# A nanobody against a Stage 0 sporulation protein A homolog

The target, a Stage 0 sporulation protein A homolog from Fusibacter (possibly a single domain): MCINKKILIVDDESQIVGALKREIDWLKLPIEVTTTINPMYAMDLIEQNDFSMVICDQRMPSISGVEIIRFCKKRKPYIIRVLMSAHDDTDLLVHNFNQQNIDYFISKPWFRKDVHQIINRMLDNTL

The starting nanobody: QVQLQESGGGLVQAGGSLRLSCAASGNTFGLYLMGWYRQAPGKEREFVAAILNSGYTVYADSVKGRFTISRDNAKNTVYLQMNSLKPEDTAVYYCASIGGGYWGQGTQVTVSS

The two are predicted to dock like this:
């Protein structure tokens, strides 16, 4: 309880990162949420910060969410890796879950309770 | 918050069939992508099949054509129909909410030669 948990949200759509940040902030928990709409900058943020969770959209220009998540796993494997997708690519989701690249999945649009559940699991399961 | 309960496992001769069920109870959020995994003694858990709430399915190559995953969203239940069973299919079968963080307790399937 000595440190706030830090979450990074990556999505090239500013409305999405804003909405998801508000969803998490609504919980009034000791969580610091950083957002970026620049997926390339997300990798710098991951290197420079001590995030407990990264939530990344799959379909973005230049670099996919899975690519950022694999980078995160390679560099900081204890970070909880969450993929968001508006268009389910079930084969890709299953593959990356089975390869242990993805810990959780959030559909777009999301249900509030799905987001809250994943946040609660982060708080319960910090290693 | 969500509990997954498998049933339908048992002992069956090679070439036989079994139907597994996975009933979800509690807060049913997170049941978007459901699947079956299996683990034989001394081996790592392996993927069997997955189904999206829309009905789209994915199968491991080793079970394709023999196993069929289905779901009844009204009952929050996922099924695995296993036909043409082989001794190599012997394992504990687990139902999972893929990416949702919930796992069942497992049901034993034993295929005798």
């Amino acid at each position: 309880m000595c440190i706030n948990k830090k979450i990074l949200i990556v999505d090239d759509e500013s409305q999405i990162v804003g909405a998801l940040k508000r969803e998490i902030d609504w919980l009034k928990l000791p969580i610091e949420v950083t957002t970026t709409i620049n997926p390339m900058y997300a990798m710098d943020l991951i290197e420079q910060n001590d995030f407990s969770m990264v939530i990344c959209d799959q379909r973005m220009p230049s670099i996919s969410g899975v690519e950022i998540i694999r980078f995160c796993k390679k560099r900081k494997p204890y970070i909880i890796r969450v993929l968001m997708s508006a268009h389910d690519d079930t084969d890709l989701l299953v593959h990356n879950f089975n390869q242990q690249n993805i810990d959780y999945f959030i559909s777009k649009p999301w249900f509030r309770k799905d987001v809250h559940q994943i946040i609660n699991r982060m708080l319960d399961n910090t290693l | 918050q969500v509990q997954l309960q498998e049933s339908g496992g048992g002992l069956v001769q090679a070439g036989g069939s079994l139907r597994l069920s996975c009933a979800a109870s509690g807060n049913t959020f997170g049941l978007y992508l459901m699947g079956w995994y299996r683990q034989a003694p001394g081996k790592e858990r392996e993927f069997v099949a997955a189904i999206l709430n829309s009905g789209y399915t994915v199968y491991a190559d080793s079970v394709k054509g023999r196993f069929t995953i289905s779901r009844d969203n009204a009952k929050n239940t996922v099924y695995l129909q296993m036909n043409s069973l082989k001794p190599e299919d012997t394992a504990v079968y687990y139902c999972a909410s893929i990416g949702g963080g919930y796992w069942g307790q497992g049901t034993q399937v034993t295929v005798s030669s």

The site spans target helix residues from T90 to N98 and from K113 to R121, strand residues Y104 and F105, and nearby loops. Numbering is sequential along each chain, without an antibody scheme. Every structure and outcome here is computed, and none is measured.

Each trial mutates the incumbent, the best nanobody so far, which stays in place unless beaten. Mutations come in pairs, so their individual effects are uncertain.

## The strand edge and its flanks

Q: In trial 1, what do V58K and G99I do?

A: The pair is predicted to bind far worse. In the incumbent, V58 in CDR2 packs against target D91, and G99 in CDR3 makes a backbone hydrogen bond with target F105. The variant has no reliable pose. A branched side chain may crowd the close approach that backbone pairing needs.

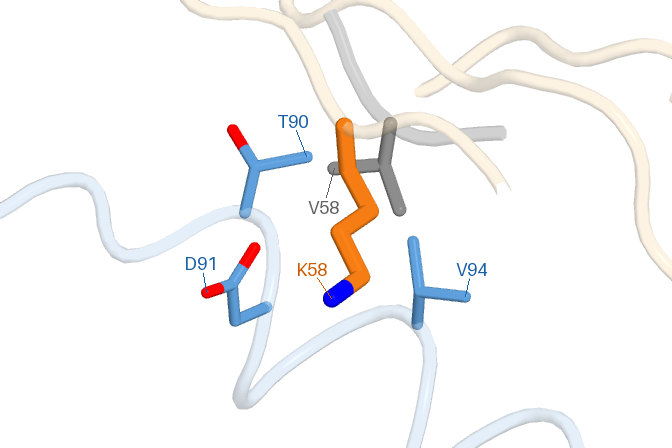
V58K near target T90, D91 and V94, with the old side chain gray, the new one orange and target residues blue. Each close-up shows one of several predicted models, with close polar atoms joined by dashes; the description keeps to bonds found in a majority of the models.

Q: Trial 2 pairs G99I with F29I. How does it fare?

A: It comes out far behind in the prediction. F29 in CDR1 normally rests against target K113, but this variant cannot be placed with confidence. G99I, shared with trial 1, is the natural suspect.

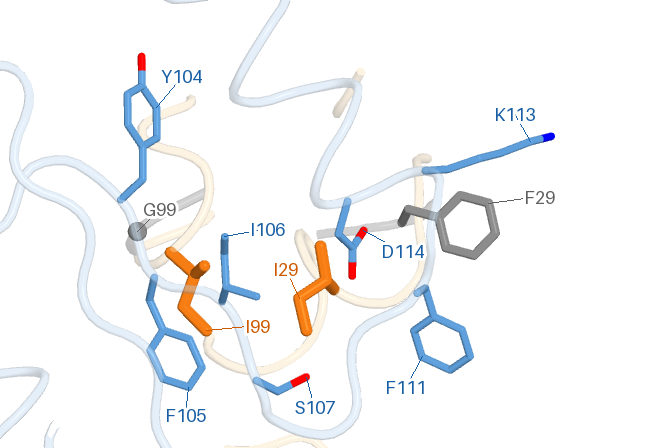
F29I and G99I laid onto the earlier design's pose, near target F105 and K113.

Q: What follows from G30N and Y102H in trial 3?

A: The variant underperforms in silico. The incumbent's G30 backbone hydrogen-bonds to target D114, while its Y102 packs against and hydrogen-bonds to target Q117. Histidine's shorter reach might matter, but no dependable pose shows this.

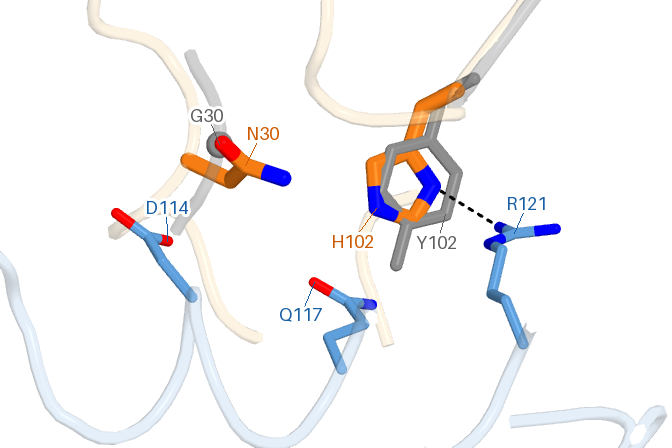
Y102H and G30N near target D114, Q117 and R121.

Q: Trial 4 brings L33Q and G99F. What happens?

A: Predicted binding is worse. Binder L33 only grazes target T90, L93 and V94. The new pose is uncertain, though glutamine may be too polar for that largely nonpolar patch, and phenylalanine too bulky beside the strand.

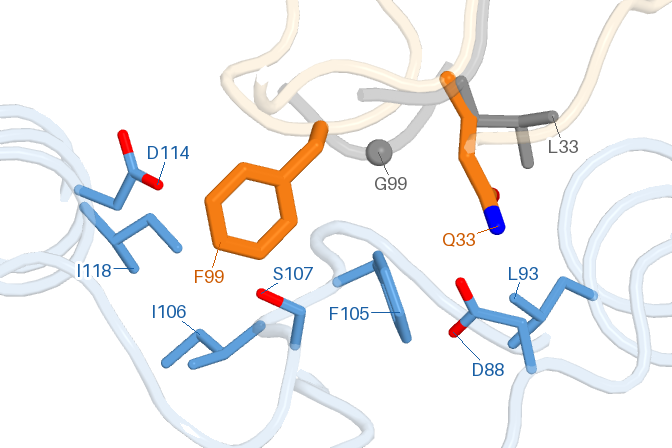
G99F and L33Q laid onto the earlier design's pose, near target L93 and F105.

Q: How do F29W and G101A compare in trial 5?

A: They come out behind in the prediction. Both add bulk, one where the binder meets target K113, the other where its backbone hydrogen-bonds to target R121. With no trustworthy pose, the cause stays open.

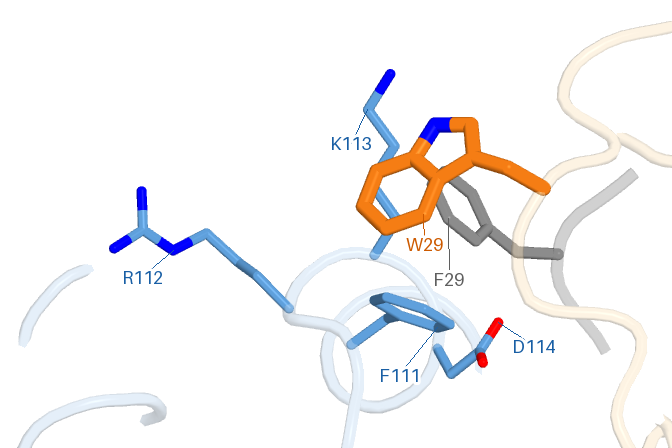
F29W near target F111, K113 and D114.

## CDR2 and the helix face

Q: Trial 6 introduces L52K and Y56R in CDR2. What is the result?

A: The pair is predicted to bind far better, and both mutations carry forward into a new incumbent. Binder L52 only brushed target T90, whereas K52 hydrogen-bonds to the backbone of target H87 and forms a salt bridge with target D88. Binder Y56 packed against target T90 and D91, hydrogen-bonding to the latter; R56 instead packs against target D88 and forms a salt bridge with it. Positive, polar side chains plausibly suit this acidic loop.

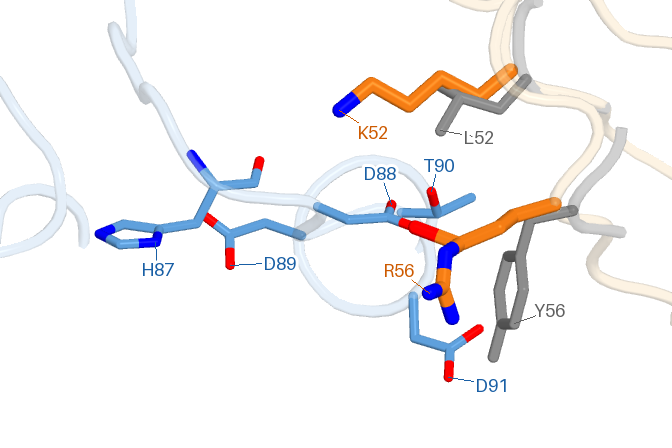
Y56R and L52K near target H87, D88, T90 and D91.

Q: What about S54G and I98F in trial 7?

A: This variant underperforms by a wide margin in silico. Binder position 54 loses its faint touch on target D88, while F98 in CDR3 packs against target F97, as I98 did. Elsewhere, binder F29 trades target F111 for Q117 and I118, and binder L33 gains target F97. Binder Y37 loses F97, and binder Y32 loses target S107. The larger ring may be shifting the whole fit.

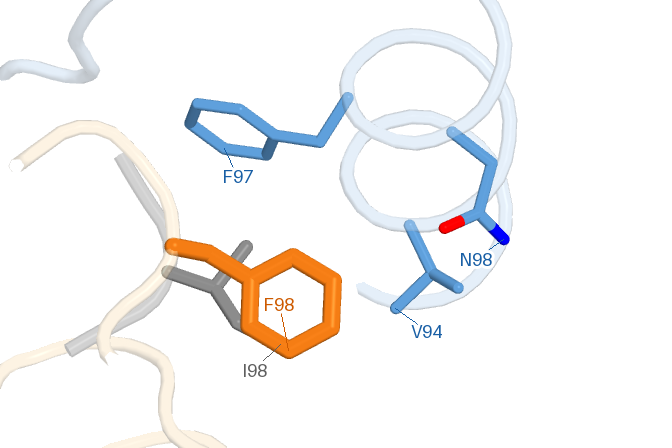
I98F near target V94, F97 and N98.

Q: Where do I98K and Y102R leave trial 8?

A: Far behind in the prediction, with no convincing pose. Lysine puts a charge where the binder packed against target F97. Arginine replaces a tyrosine that hydrogen-bonded to target Q117 and R121, and might repel the latter.

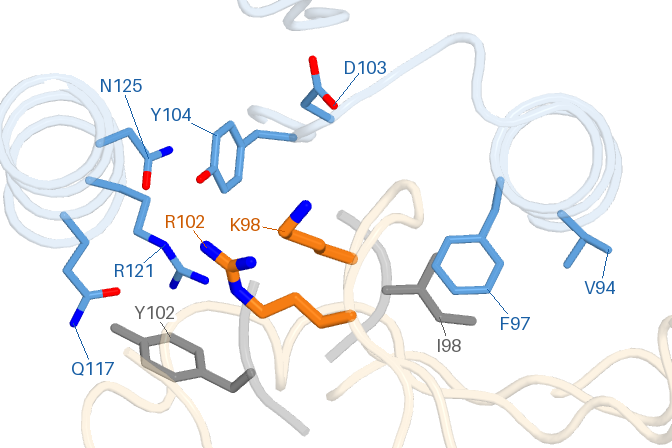
I98K and Y102R near target F97, Q117 and R121.

Q: Trial 9 makes L33V and I98V. How does it do?

A: It is predicted to bind worse. Binder position 33 moves from packing against target L93 and V94 to T90 and L93. Binder V98 keeps target F97 and adds V94, while binder R56 loses its packing and salt bridge with target D88. The shorter side chains may fill the helix face less well.

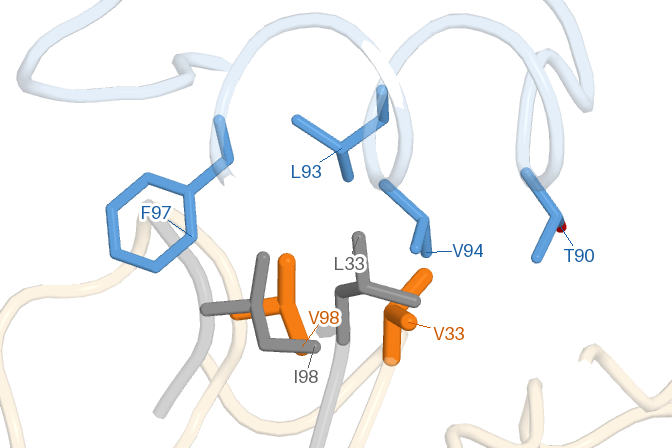
L33V and I98V near target T90, L93, V94 and F97.

## Around target R121 and the strand

Q: What do G100N and G101E bring in trial 10?

A: The variant comes out far behind in the prediction and lacks a reliable pose. The incumbent's G100 skims target Y104 and R121, and its G101 backbone hydrogen-bonds to R121. Glutamate could in principle pair with that arginine, but the loop may need a shape that glycine adopts more easily.

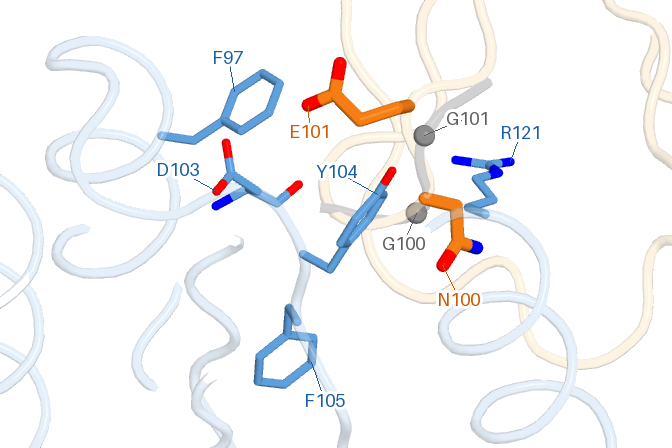
G101E and G100N near target Y104, F105 and R121.

Q: Trial 11 tries R56K with Y102T. What is the outcome?

A: The prediction is about level, so the incumbent stays. Binder K56 packs against target D88 without arginine's salt bridge. Binder T102 keeps a hydrogen bond to target R121 but loses tyrosine's packing there and its bond to target Q117. Neither the salt bridge nor the ring seems essential.

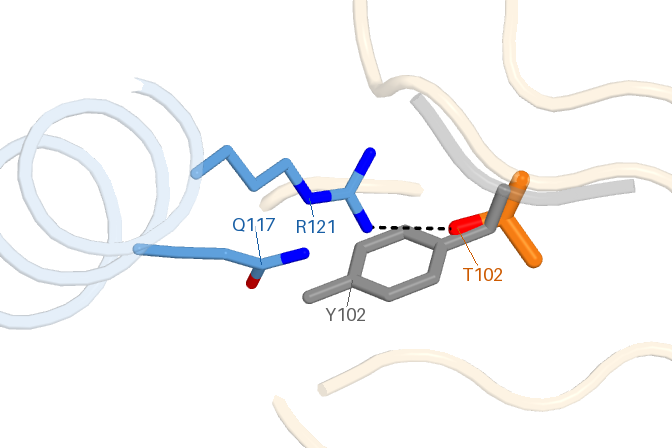
Y102T near target Q117 and R121.

Q: And S54Y with G99L in trial 12?

A: Predicted binding is far worse, and the pose is unresolved. Tyrosine replaces a serine that hardly reaches target D88. Leucine again puts bulk where the binder's backbone pairs with target F105, which may be the greater problem.

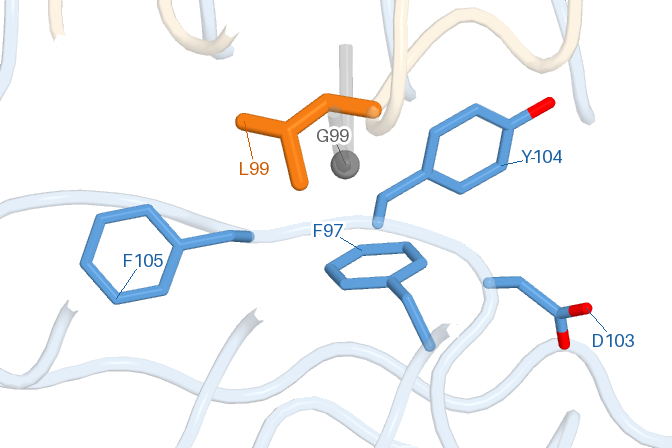
G99L near target F97, Y104 and F105.

## Around target T90 and V94

Q: How does trial 13, with L33I and K52N, compare?

A: It outperforms the incumbent in silico, and both mutations carry forward. Binder I33 packs against target T90 and L93, where leucine met L93 and V94. Binder N52 hydrogen-bonds to target T90, giving up lysine's links to target H87 and D88. Binder R56 also loses its salt bridge to D88, and binder V58 its packing against T90.

A closer fit around T90 may outweigh the lost charge pairs. However, V33 met the same residues in trial 9, so contacts alone do not explain the gain.

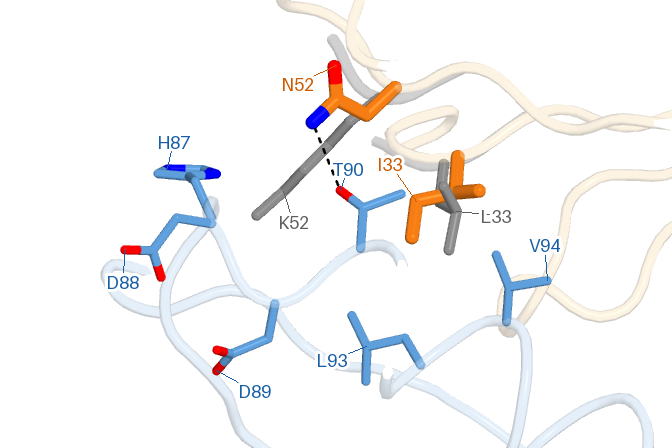
L33I and K52N near target D88, T90, L93 and V94.

Q: Trial 14 combines I98K and G100P. What happens?

A: It underperforms heavily in silico, with no credible pose. The incumbent's I98 packs against target V94 and F97, an unlikely home for a charge. Its G100 backbone hydrogen-bonds to target Q117, and proline would stiffen that backbone and remove its amide hydrogen.

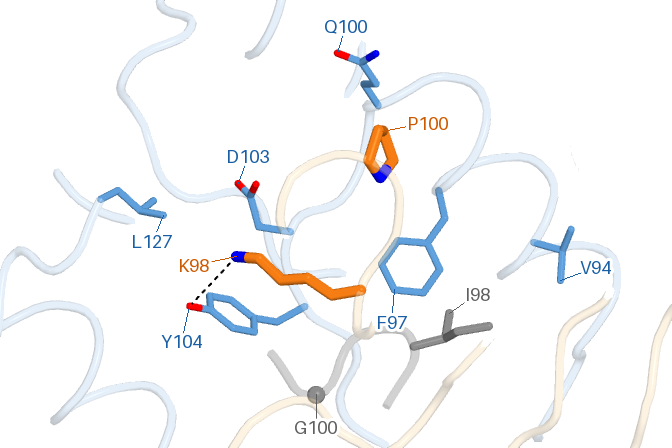
I98K and G100P near target V94, F97 and Y104.

Q: What comes of A50N and V58L in trial 15?

A: These CDR2 mutations are predicted to bind far worse. Binder N50 packs against target V94 as alanine did, but brings a polar amide to a nonpolar contact. Binder L58 loses valine's packing against target D91 and only grazes V94, while binder I33 loses target L93. The added bulk may push the surfaces apart.

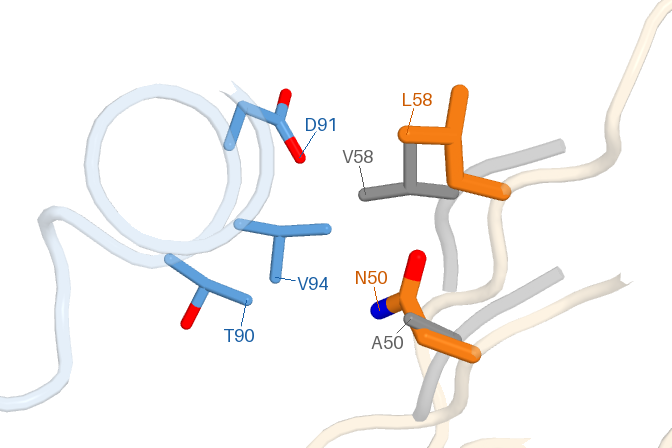
V58L and A50N near target T90, D91 and V94.

Q: Trial 16 makes N52F and I98V. How do they fare?

A: They come out far behind in the prediction, and the binder cannot be placed reliably. Phenylalanine cannot make asparagine's hydrogen bond to target T90, and valine offers less surface to target V94 and F97. Either could contribute.

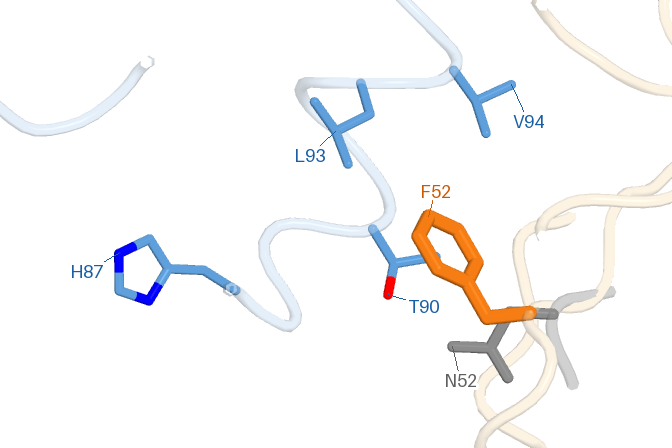
N52F near target H87, T90, L93 and V94.

## CDR1 and CDR3 beside the strand

Q: What do G30H and G99A do in trial 17?

A: Predicted binding is essentially unchanged, and neither is kept. Binder G30 barely reached target D114, while H30 hydrogen-bonds to it and packs against it and target K113. Binder A99 keeps the backbone bond to target F105 and adds packing against target F97, Y104 and F105. A methyl group apparently fits, though the extra contacts bring no net gain.

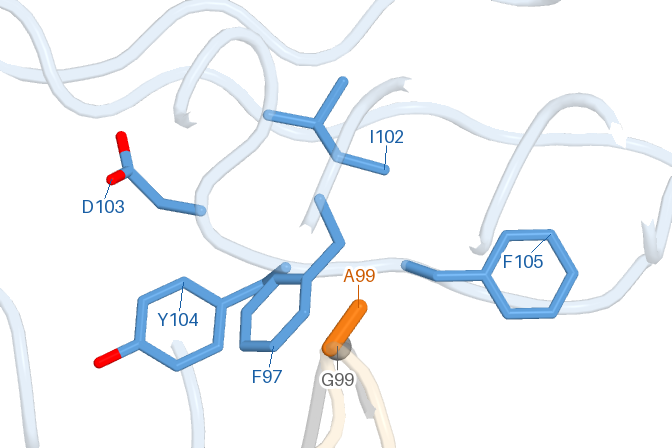
G99A near target F97, Y104 and F105.

Q: Trial 18 pairs T57S with G99K. What is the result?

A: The variant is predicted to bind far worse. Binder position 57 loses a marginal contact with target D91. Binder K99 keeps the backbone bond to target F105, packs against it and adds a salt bridge to target D114. These contacts do not explain the drop, although it fits the pattern of larger residues at 99.

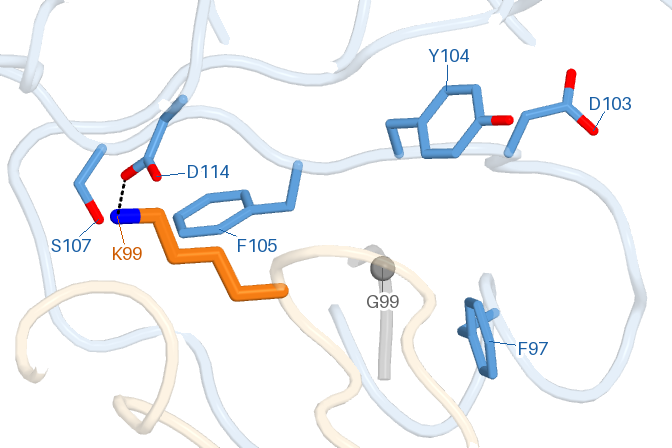
G99K near target Y104, F105 and D114.

Q: What follows from Y32H and G101L in trial 19?

A: The pair underperforms in silico. Binder Y32 packed against target H87 and F105, whereas H32 packs against and hydrogen-bonds to target S107. Binder L101 retains the backbone bond to target R121 and adds packing against target D114 and I118. Losing tyrosine's packing, or glycine's flexibility, may outweigh these additions.

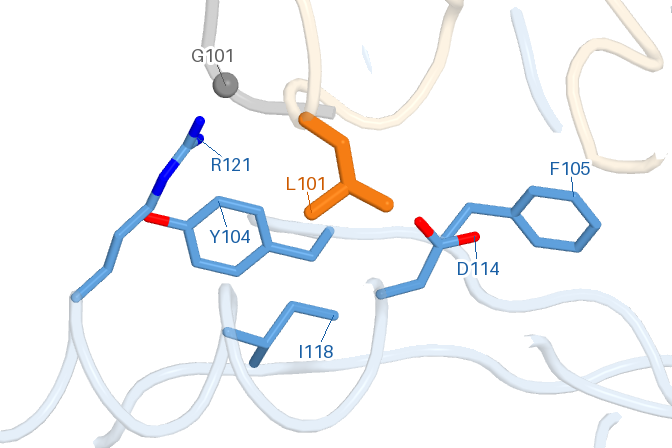
G101L near target D114, I118 and R121.

## What this target wants

The best design comes from trial 13. It carries L33I, L52N and Y56R relative to the start and is predicted to bind far better, with a moderately confident interface.

Its sequence: QVQLQESGGGLVQAGGSLRLSCAASGNTFGLYIMGWYRQAPGKEREFVAAINNSGRTVYADSVKGRFTISRDNAKNTVYLQMNSLKPEDTAVYYCASIGGGYWGQGTQVTVSS

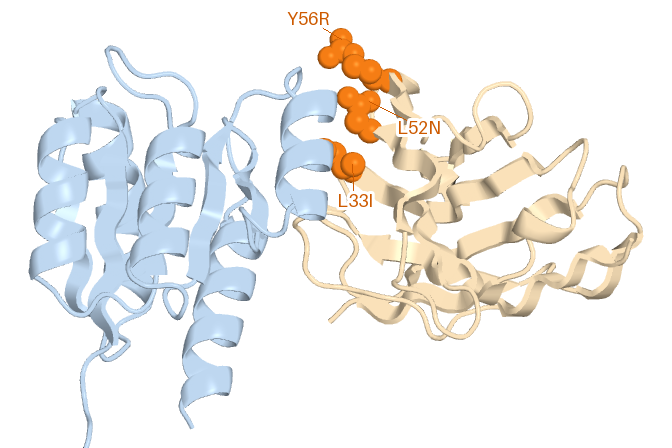
The final complex, with the target pale blue, the binder pale orange and the side chains that differ from the start as orange spheres.

The predictions favor nonpolar packing across target L93, V94 and F97, supplied by binder I33, A50 and I98 with framework Y37, F47 and W103. Binder Y37 also hydrogen-bonds to target N98. Isoleucine looks best at 98, since variants with valine, phenylalanine or lysine all fall behind. Small residues appear preferable at binder 50 and 58.

Near target T90, the predictions favor a hydrogen-bonding residue at binder 52, with asparagine in the best design. A basic residue at 56 is compatible with the acidic loop, but its salt bridge seems dispensable.

At the strand, they favor glycine or alanine at binder 99 for backbone pairing with target F105, and tyrosine at 32 to pack alongside. Binder G100 and G101 offer backbone bonds to target Q117 and R121, supported by tyrosine, or perhaps threonine, at 102. Binder F29 is best left against target K113.

The predictions argue against bulk at binder 99, charge at 98 and replacing the glycines at 100 and 101, with the caution that no mutation is tested alone.